Interviewer: The target is the cell division protein ZapA, from Pseudomonadota.

Target sequence: MAQVTVRINGFSYTVGCQDGEETHLLAMAGEVERRIDSIKAVAGPSGEARMLVMAALLLADDLHETRTSLDQPREPAPPRPPAAEAAAQGRQERRLARLAKRAEEIADGLEGHA

Starting minibinder: NKELRRLKKELRRKKREIKKMLKKLARQARALLRFIKEHPGEAAQLEGPIDNRIDALEAAINITIRHARILMRAAEGEIAAAEAAS

Folding the sequences together gives this model.
């Protein structure tokens, strides 16, 4: 078990990670920092959480565009046994469904009094 | 009293912003899920990249939830202080 400290918008965050994930997390923090810089250039500095929310929204848009790139045709990989292939896809599908449901439930829970 | 109303409006606005972001992340997760279901051969070729994207979505959702909790607690603290000062 390892830890990495990332700096985003001038704030430091220590994030736990598995061994070997440090470089990836630092790269991801860099992507967040780039979006924050863009927001500051357009709207000026704001509070820590507001800047992170805006950066997260920009990253979510980039993720959507990347999903569209996954629809591009690619040469098939060599076949694997169908059972192993199906098991891997089943895992991915269950993870995605759980993530979506959790995000939706928390979002719906933010509906408070107006 | 005027300050208290402004702080409560700010809290409601922050809640709406966070809700929109979480719903967008959820839509991204469901879009990738739909891709895997509709294009299983292509998804198999992209197993590694798809795993990486699932990890990134999970991280983004987790970070959003944590920062939302910090934001909401801070805003609630400001409102409570304003109520005590009234």
């Amino acid at each position: 078990m390892a830890q990495v400290t990332v700096r985003i918008n001038g704030f430091s965050y220590t994030v736990g990670c598995q061994d070997g994930e440090e470089t990836h997390l630092l790269a991801m923090a860099g992507e967040v920092e780039r979006r924050i810089d863009s927001i500051k250039a357009v709207a000026g500095p704001s509070g820590e959480a507001r800047m992170l929310v805006m950066a997260a929204l920009l990253l979510a848009d980039d993720l959507h565009e990347t999903r569209t790139s996954l629809d591009q045709p690619r040469e098939p990989a060599p076949p694997r046994p169908p059972a192993a292939e199906a098991a891997a896809q089943g895992r991915q599908e269950r993870r995605l469904a759980r993530l979506a449901k959790r995000a939706e439930e928390i979002a719906d829970g933010l509906e408070g009094h107006a | 009293n005027k300050e208290l109303r402004r702080l409560k409006k700010e809290l409601r606005r922050k809640k709406r912003e966070i809700k929109k972001m979480l719903k967008k992340l959820a839509r991204q997760a469901r879009a990738l899920l739909r891709f895997i279901k509709e294009h299983p051969g292509e998804a198999a070729q992209l197993e590694g990249p798809i795993d990486n994207r699932i990890d990134a979505l999970e991280a983004a959702i987790n970070i959003t939830i944590r920062h939302a909790r910090i934001l909401m607690r801070a805003a609630e603290g400001e409102i409570a202080a304003a109520e005590a000062a009234s």

All structures and changes in binding here are predictions, not measurements.

How does the binder fare with A29→L and I63→Q?

Designer: A29 touches target A100, while I63 has no steady partner. The mutant ranks about level, so the start remains the working design. Leucine also reaches target L96 and L99, and glutamine hydrogen-bonds to target D62, but the pose shifts and binder A26 and I61 lose contacts, perhaps cancelling the gains.

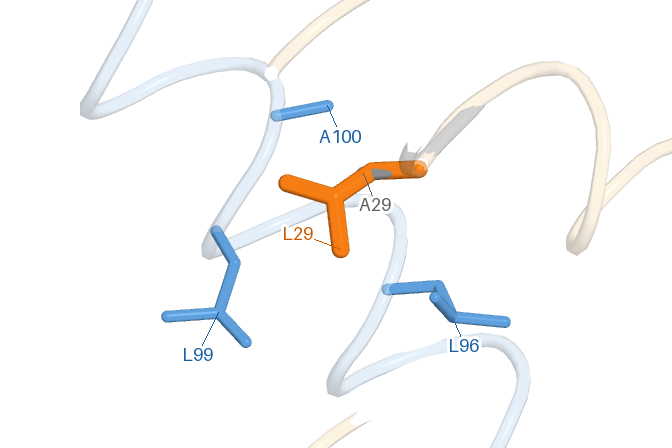
A29→L by target L96, L99 and A100, with the old side chain gray, the new orange and the target blue. Throughout, dashed lines are the polar contacts of just the one model drawn; the text follows the consensus of the predictions, so the two can differ.

Interviewer: What about K23→Y, F35→Y and I50→K?

Designer: K23 meets target A107, I50 meets target Q92, and F35 has no lasting contact. This ranks lower. In a shifted pose, Y23 hydrogen-bonds to target D108 and Y35 stays unengaged, while K50 leaves Q92, a plausible cost.

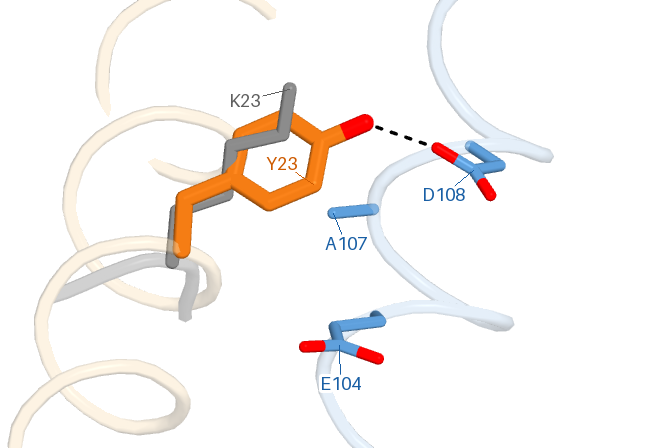
K23→Y beside target E104, A107 and D108.

Interviewer: And K14→I with I63→R?

Designer: Neither original residue holds the target steadily. The pair ranks higher and becomes the working design. The pose shifts, I14 settles against target V42 and A43, and binder R13 hydrogen-bonds to the nearby target backbone. R63 only grazes target D62, so the new hydrophobic contact may matter more, though neither substitution is isolated.

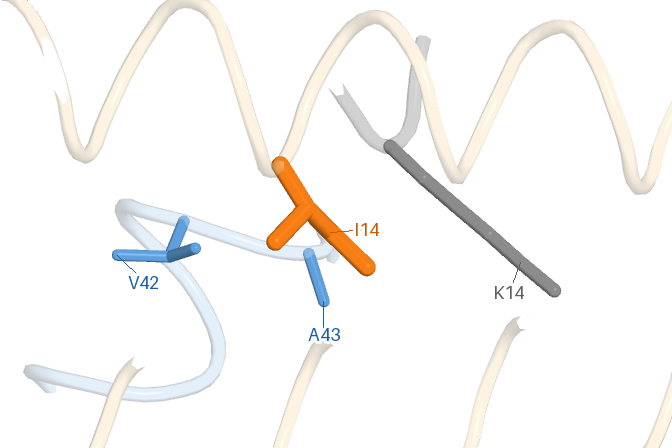
K14→I near target V42 and A43.

Interviewer: What do I14→V and K37→R do?

Designer: I14 lies against target V42 and A43, and K37 against target E93. The ranking hardly moves, so neither is kept. Valine retains both partners, suggesting a smaller hydrophobic group suffices, while arginine forms a salt bridge with E93 without evident benefit.

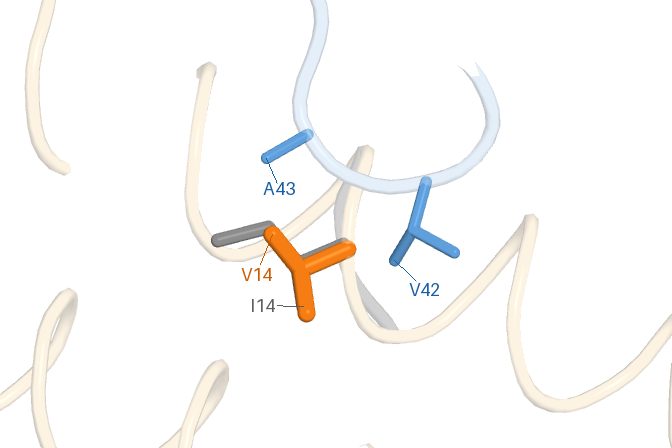
I14→V with target V42 and A43.

Interviewer: How about I18→Y and L32→K?

Designer: I18 contacts target V42 and L110, and L32 contacts target L96. This mutant ranks higher, and both substitutions carry forward. Y18 keeps only V42, K32 still meets L96, and binder E10 now touches target A43. These contacts don't clearly explain the gain.

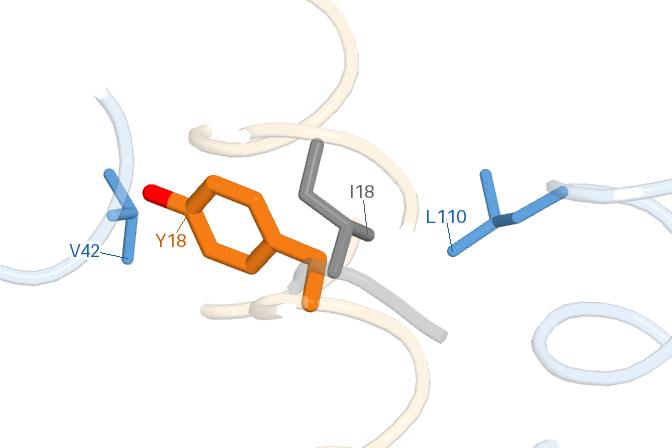
I18→Y alongside target V42 and L110.

Interviewer: What happens with K23→R and I70→K?

Designer: K23 touches target A107 and pairs with D108; I70 rests on target L57, L58 and D61. The result ranks far lower. R23 forms salt bridges with target D108 and E111, and K70 with D61, but K70 gives up both leucines. Added charge pairs probably cannot replace that hydrophobic packing.

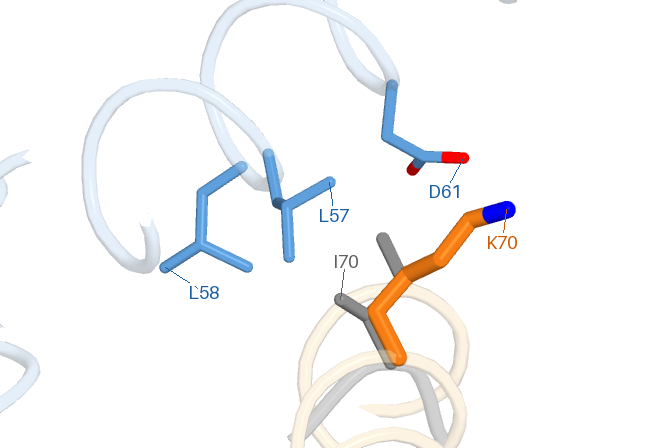
I70→K by target L57, L58 and D61.

Interviewer: And K23→H with H67→L?

Designer: K23 has its salt bridge to target D108, while H67 touches target L58 and hydrogen-bonds to D61 and D62. Together the substitutions rank lower. H23 trades the bridge for a hydrogen bond, and L67 retains only L58. Either loss could matter, since both leave target acids less well partnered.

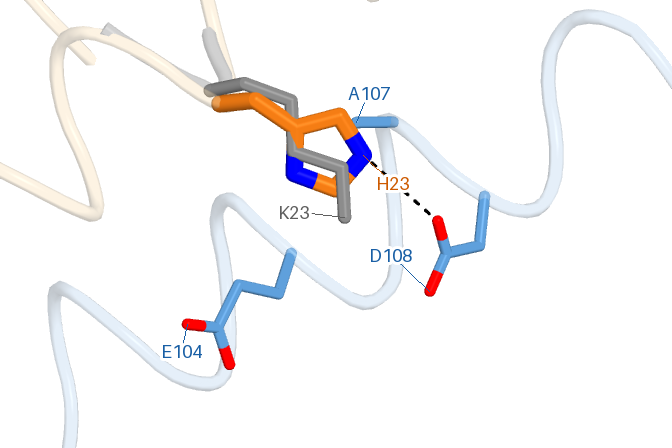
K23→H near target E104, A107 and D108.

Interviewer: Where do L33→Q, R66→Y and L71→R land?

Designer: L33 contacts target E93, L96 and A97; R66 bridges to target D61 and E65; L71 nestles among target I39, M54 and L58. The mutant ranks much lower. Q33 keeps its neighbours, but Y66 loses the salt bridges and R71 leaves the hydrophobic patch for target V42. Those losses are the likelier causes.

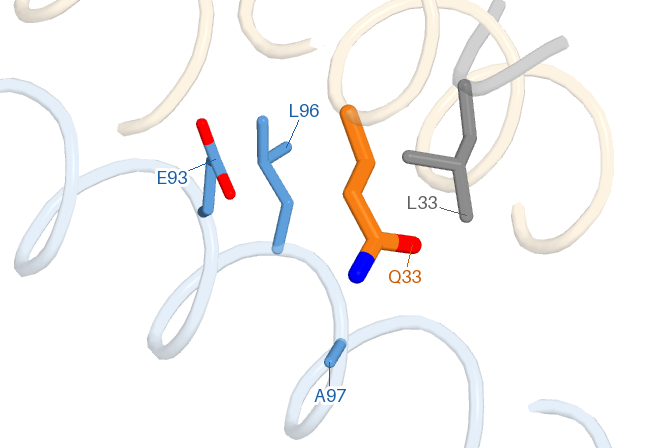
L33→Q with target E93, L96 and A97.

Interviewer: What of K19→V, R30→I and N62→V?

Designer: K19 touches target A107 and E111, R30 pairs with target E104, and N62 hydrogen-bonds to target R102. This combination ranks lower. V19 adds target L110, but I30 and V62 cannot make their predecessors' polar interactions, which may explain the drop.

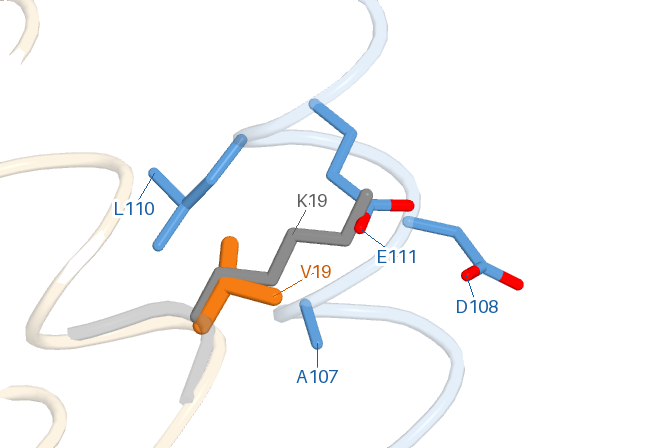
K19→V beside target A107, D108, L110 and E111.

Interviewer: How do E17→K and E47→L compare?

Designer: E17 touches target V42, and E47 has a backbone hydrogen bond with target Q92. The rank is essentially unchanged, and the working design stays. Both contacts survive, probably because neither needs a negative charge, and L47 also meets target E85.

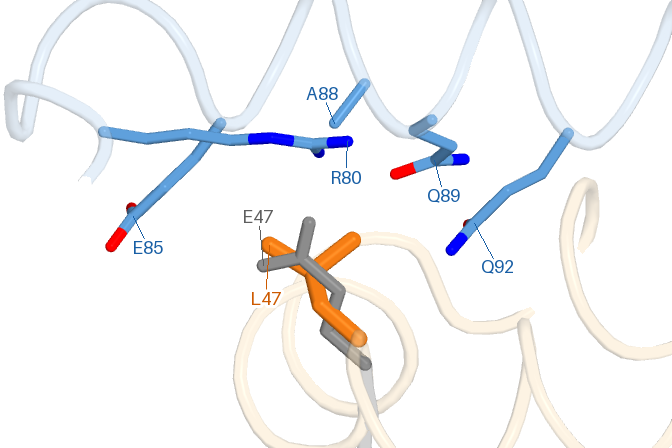
E47→L near target R80, E85 and Q92.

Interviewer: And E10→A together with A29→L?

Designer: E10 touches target A43 and forms a salt bridge with R50; A29 sits against target A100. This one ranks lower. A10 loses the bridge, while L29 again adds target L96 and L99 as other binder contacts fall away. Since A29→L appeared earlier in a neutral mutant, the missing glutamate is the stronger suspect.

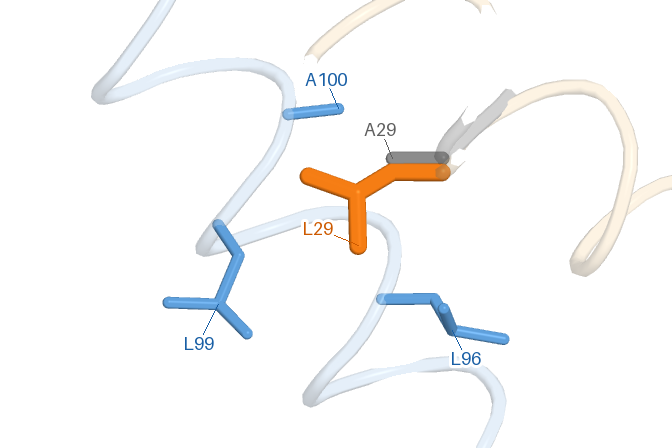
A29→L alongside target L96, L99 and A100.

Interviewer: What follows from Y18→D and R66→K?

Designer: Y18 leans on target V42, and R66 pairs with target D61 and E65. The mutant ranks far lower. D18 loses V42, K66 switches its salt bridging to target D62, and binder E10 separates from target A43 and R50. Aspartate probably suits that nonpolar spot poorly, and lysine may not span the acids as arginine does.

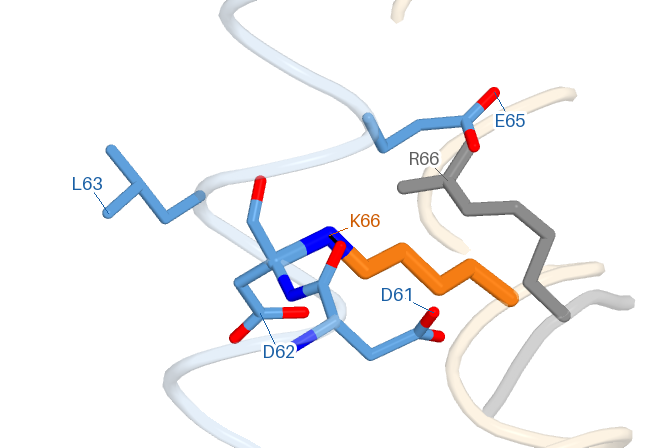
R66→K by target D61, D62 and E65.

Interviewer: What about M72→I, A74→F and A75→V?

Designer: M72 contacts target L110, while both alanines scarcely reach target R50. These rank higher and enter the working design. F74 spreads across target V53, M54 and L57, whereas I72 only brushes L110, and V75 brushes R50 and M54. The ring covering hydrophobic surface is the likeliest reason, though it isn't tested alone.

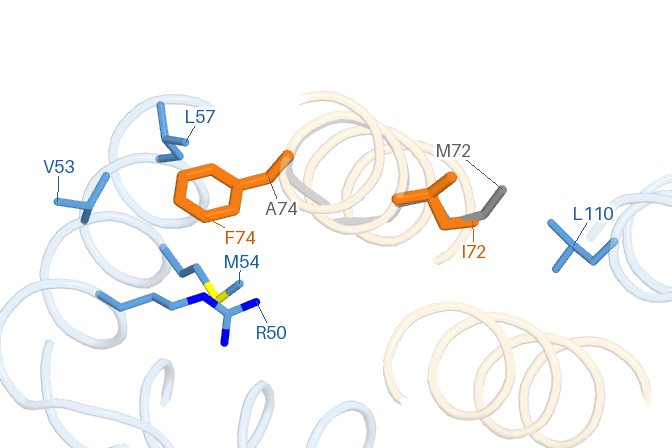
A74→F and M72→I with target R50, V53, M54, L57 and L110.

Interviewer: And R66→W with L71→F?

Designer: R66 bridges to target D61 and E65, and L71 fits against target M54 and L58. The pair ranks much lower. W66 touches D61 without a salt bridge, and F71 exchanges L58 for target I39. Lost charge pairing probably hurts, and the bulkier F71 may fit less well.

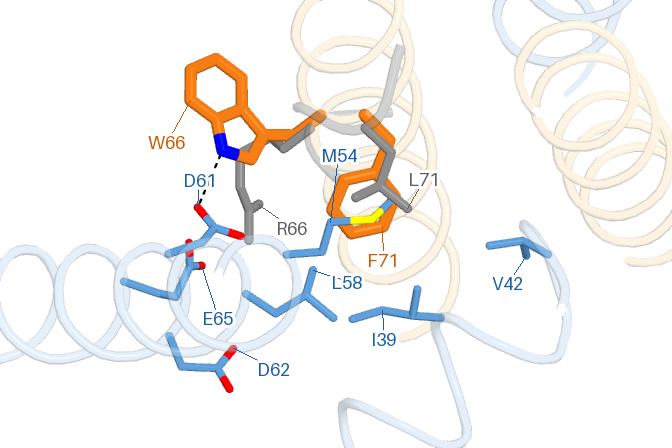
L71→F and R66→W near target I39, M54, L58, D61 and E65.

Interviewer: How do K32→L, L33→K and E47→R fare?

Designer: K32 touches target L96; L33 touches target E93, L96 and A97; E47 engages target R80 and Q92. The mutant ranks about the same and isn't adopted. L32 and K33 keep those neighbours, perhaps because lysine's carbon chain can stand in for leucine. R47 pairs with target E85 but approaches the positive R80, possibly an even trade.

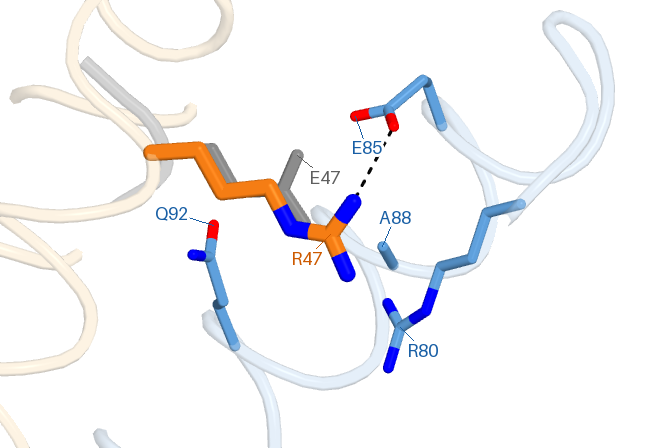
E47→R beside target R80, E85, A88 and Q92.

Interviewer: And K32→L with R63→Q?

Designer: K32 meets target L96, while R63 pairs with target D62 close to the target's positive R35. The ranking holds steady, as does the working design. L32 keeps L96, and Q63 hydrogen-bonds to D62. Removing the charge may give up attraction and repulsion in similar measure.

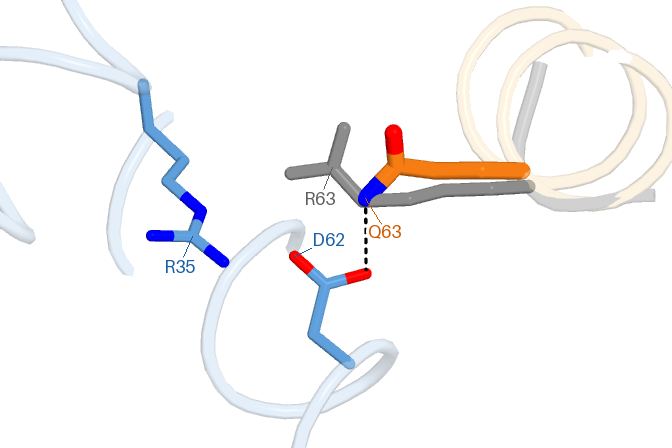
R63→Q with target R35 and D62.

Interviewer: Which design is best overall?

Designer: The one carrying K14→I, I18→Y, L32→K, I63→R, M72→I, A74→F and A75→V. It ranks far higher than the start, and its interface is predicted with confidence.

Its sequence: NKELRRLKKELRRIKREYKKMLKKLARQARAKLRFIKEHPGEAAQLEGPIDNRIDALEAAINRTIRHARILIRFVEGEIAAAEAAS

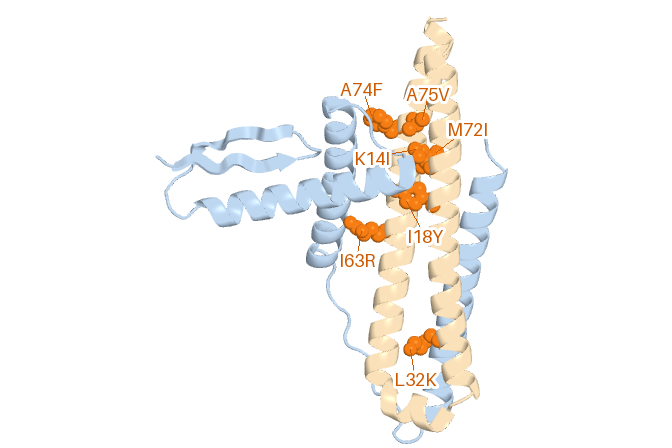
The whole complex, with the target pale blue, the binder pale orange and side chains that differ from the start as orange spheres.

Interviewer: What does this target want from a binder?

Designer: The substitutions come in groups, so individual preferences are inferred. The predictions favor hydrophobic binder residues I70, L71 and F74 over target V53, M54, L57 and L58, with nonpolar or aromatic side chains at binder positions 14 and 18 near target V42 and A43.

Around these patches, they favor matched polar partners: binder R66 for target D61 and E65, binder H67 for target D61 and D62, and binder E10 for target R50. Binder K23, R30 and N62 also look worth keeping opposite target D108, E104 and R102, as does binder I50 against target Q92.

Binder positions 17, 32, 37, 47 and 63 appear more forgiving. The predictions argue against replacing R66, putting aspartate at 18, or placing positive charges at 50, 70 or 71. Above all, they disfavor giving up hydrophobic packing, even when new salt bridges form in its place.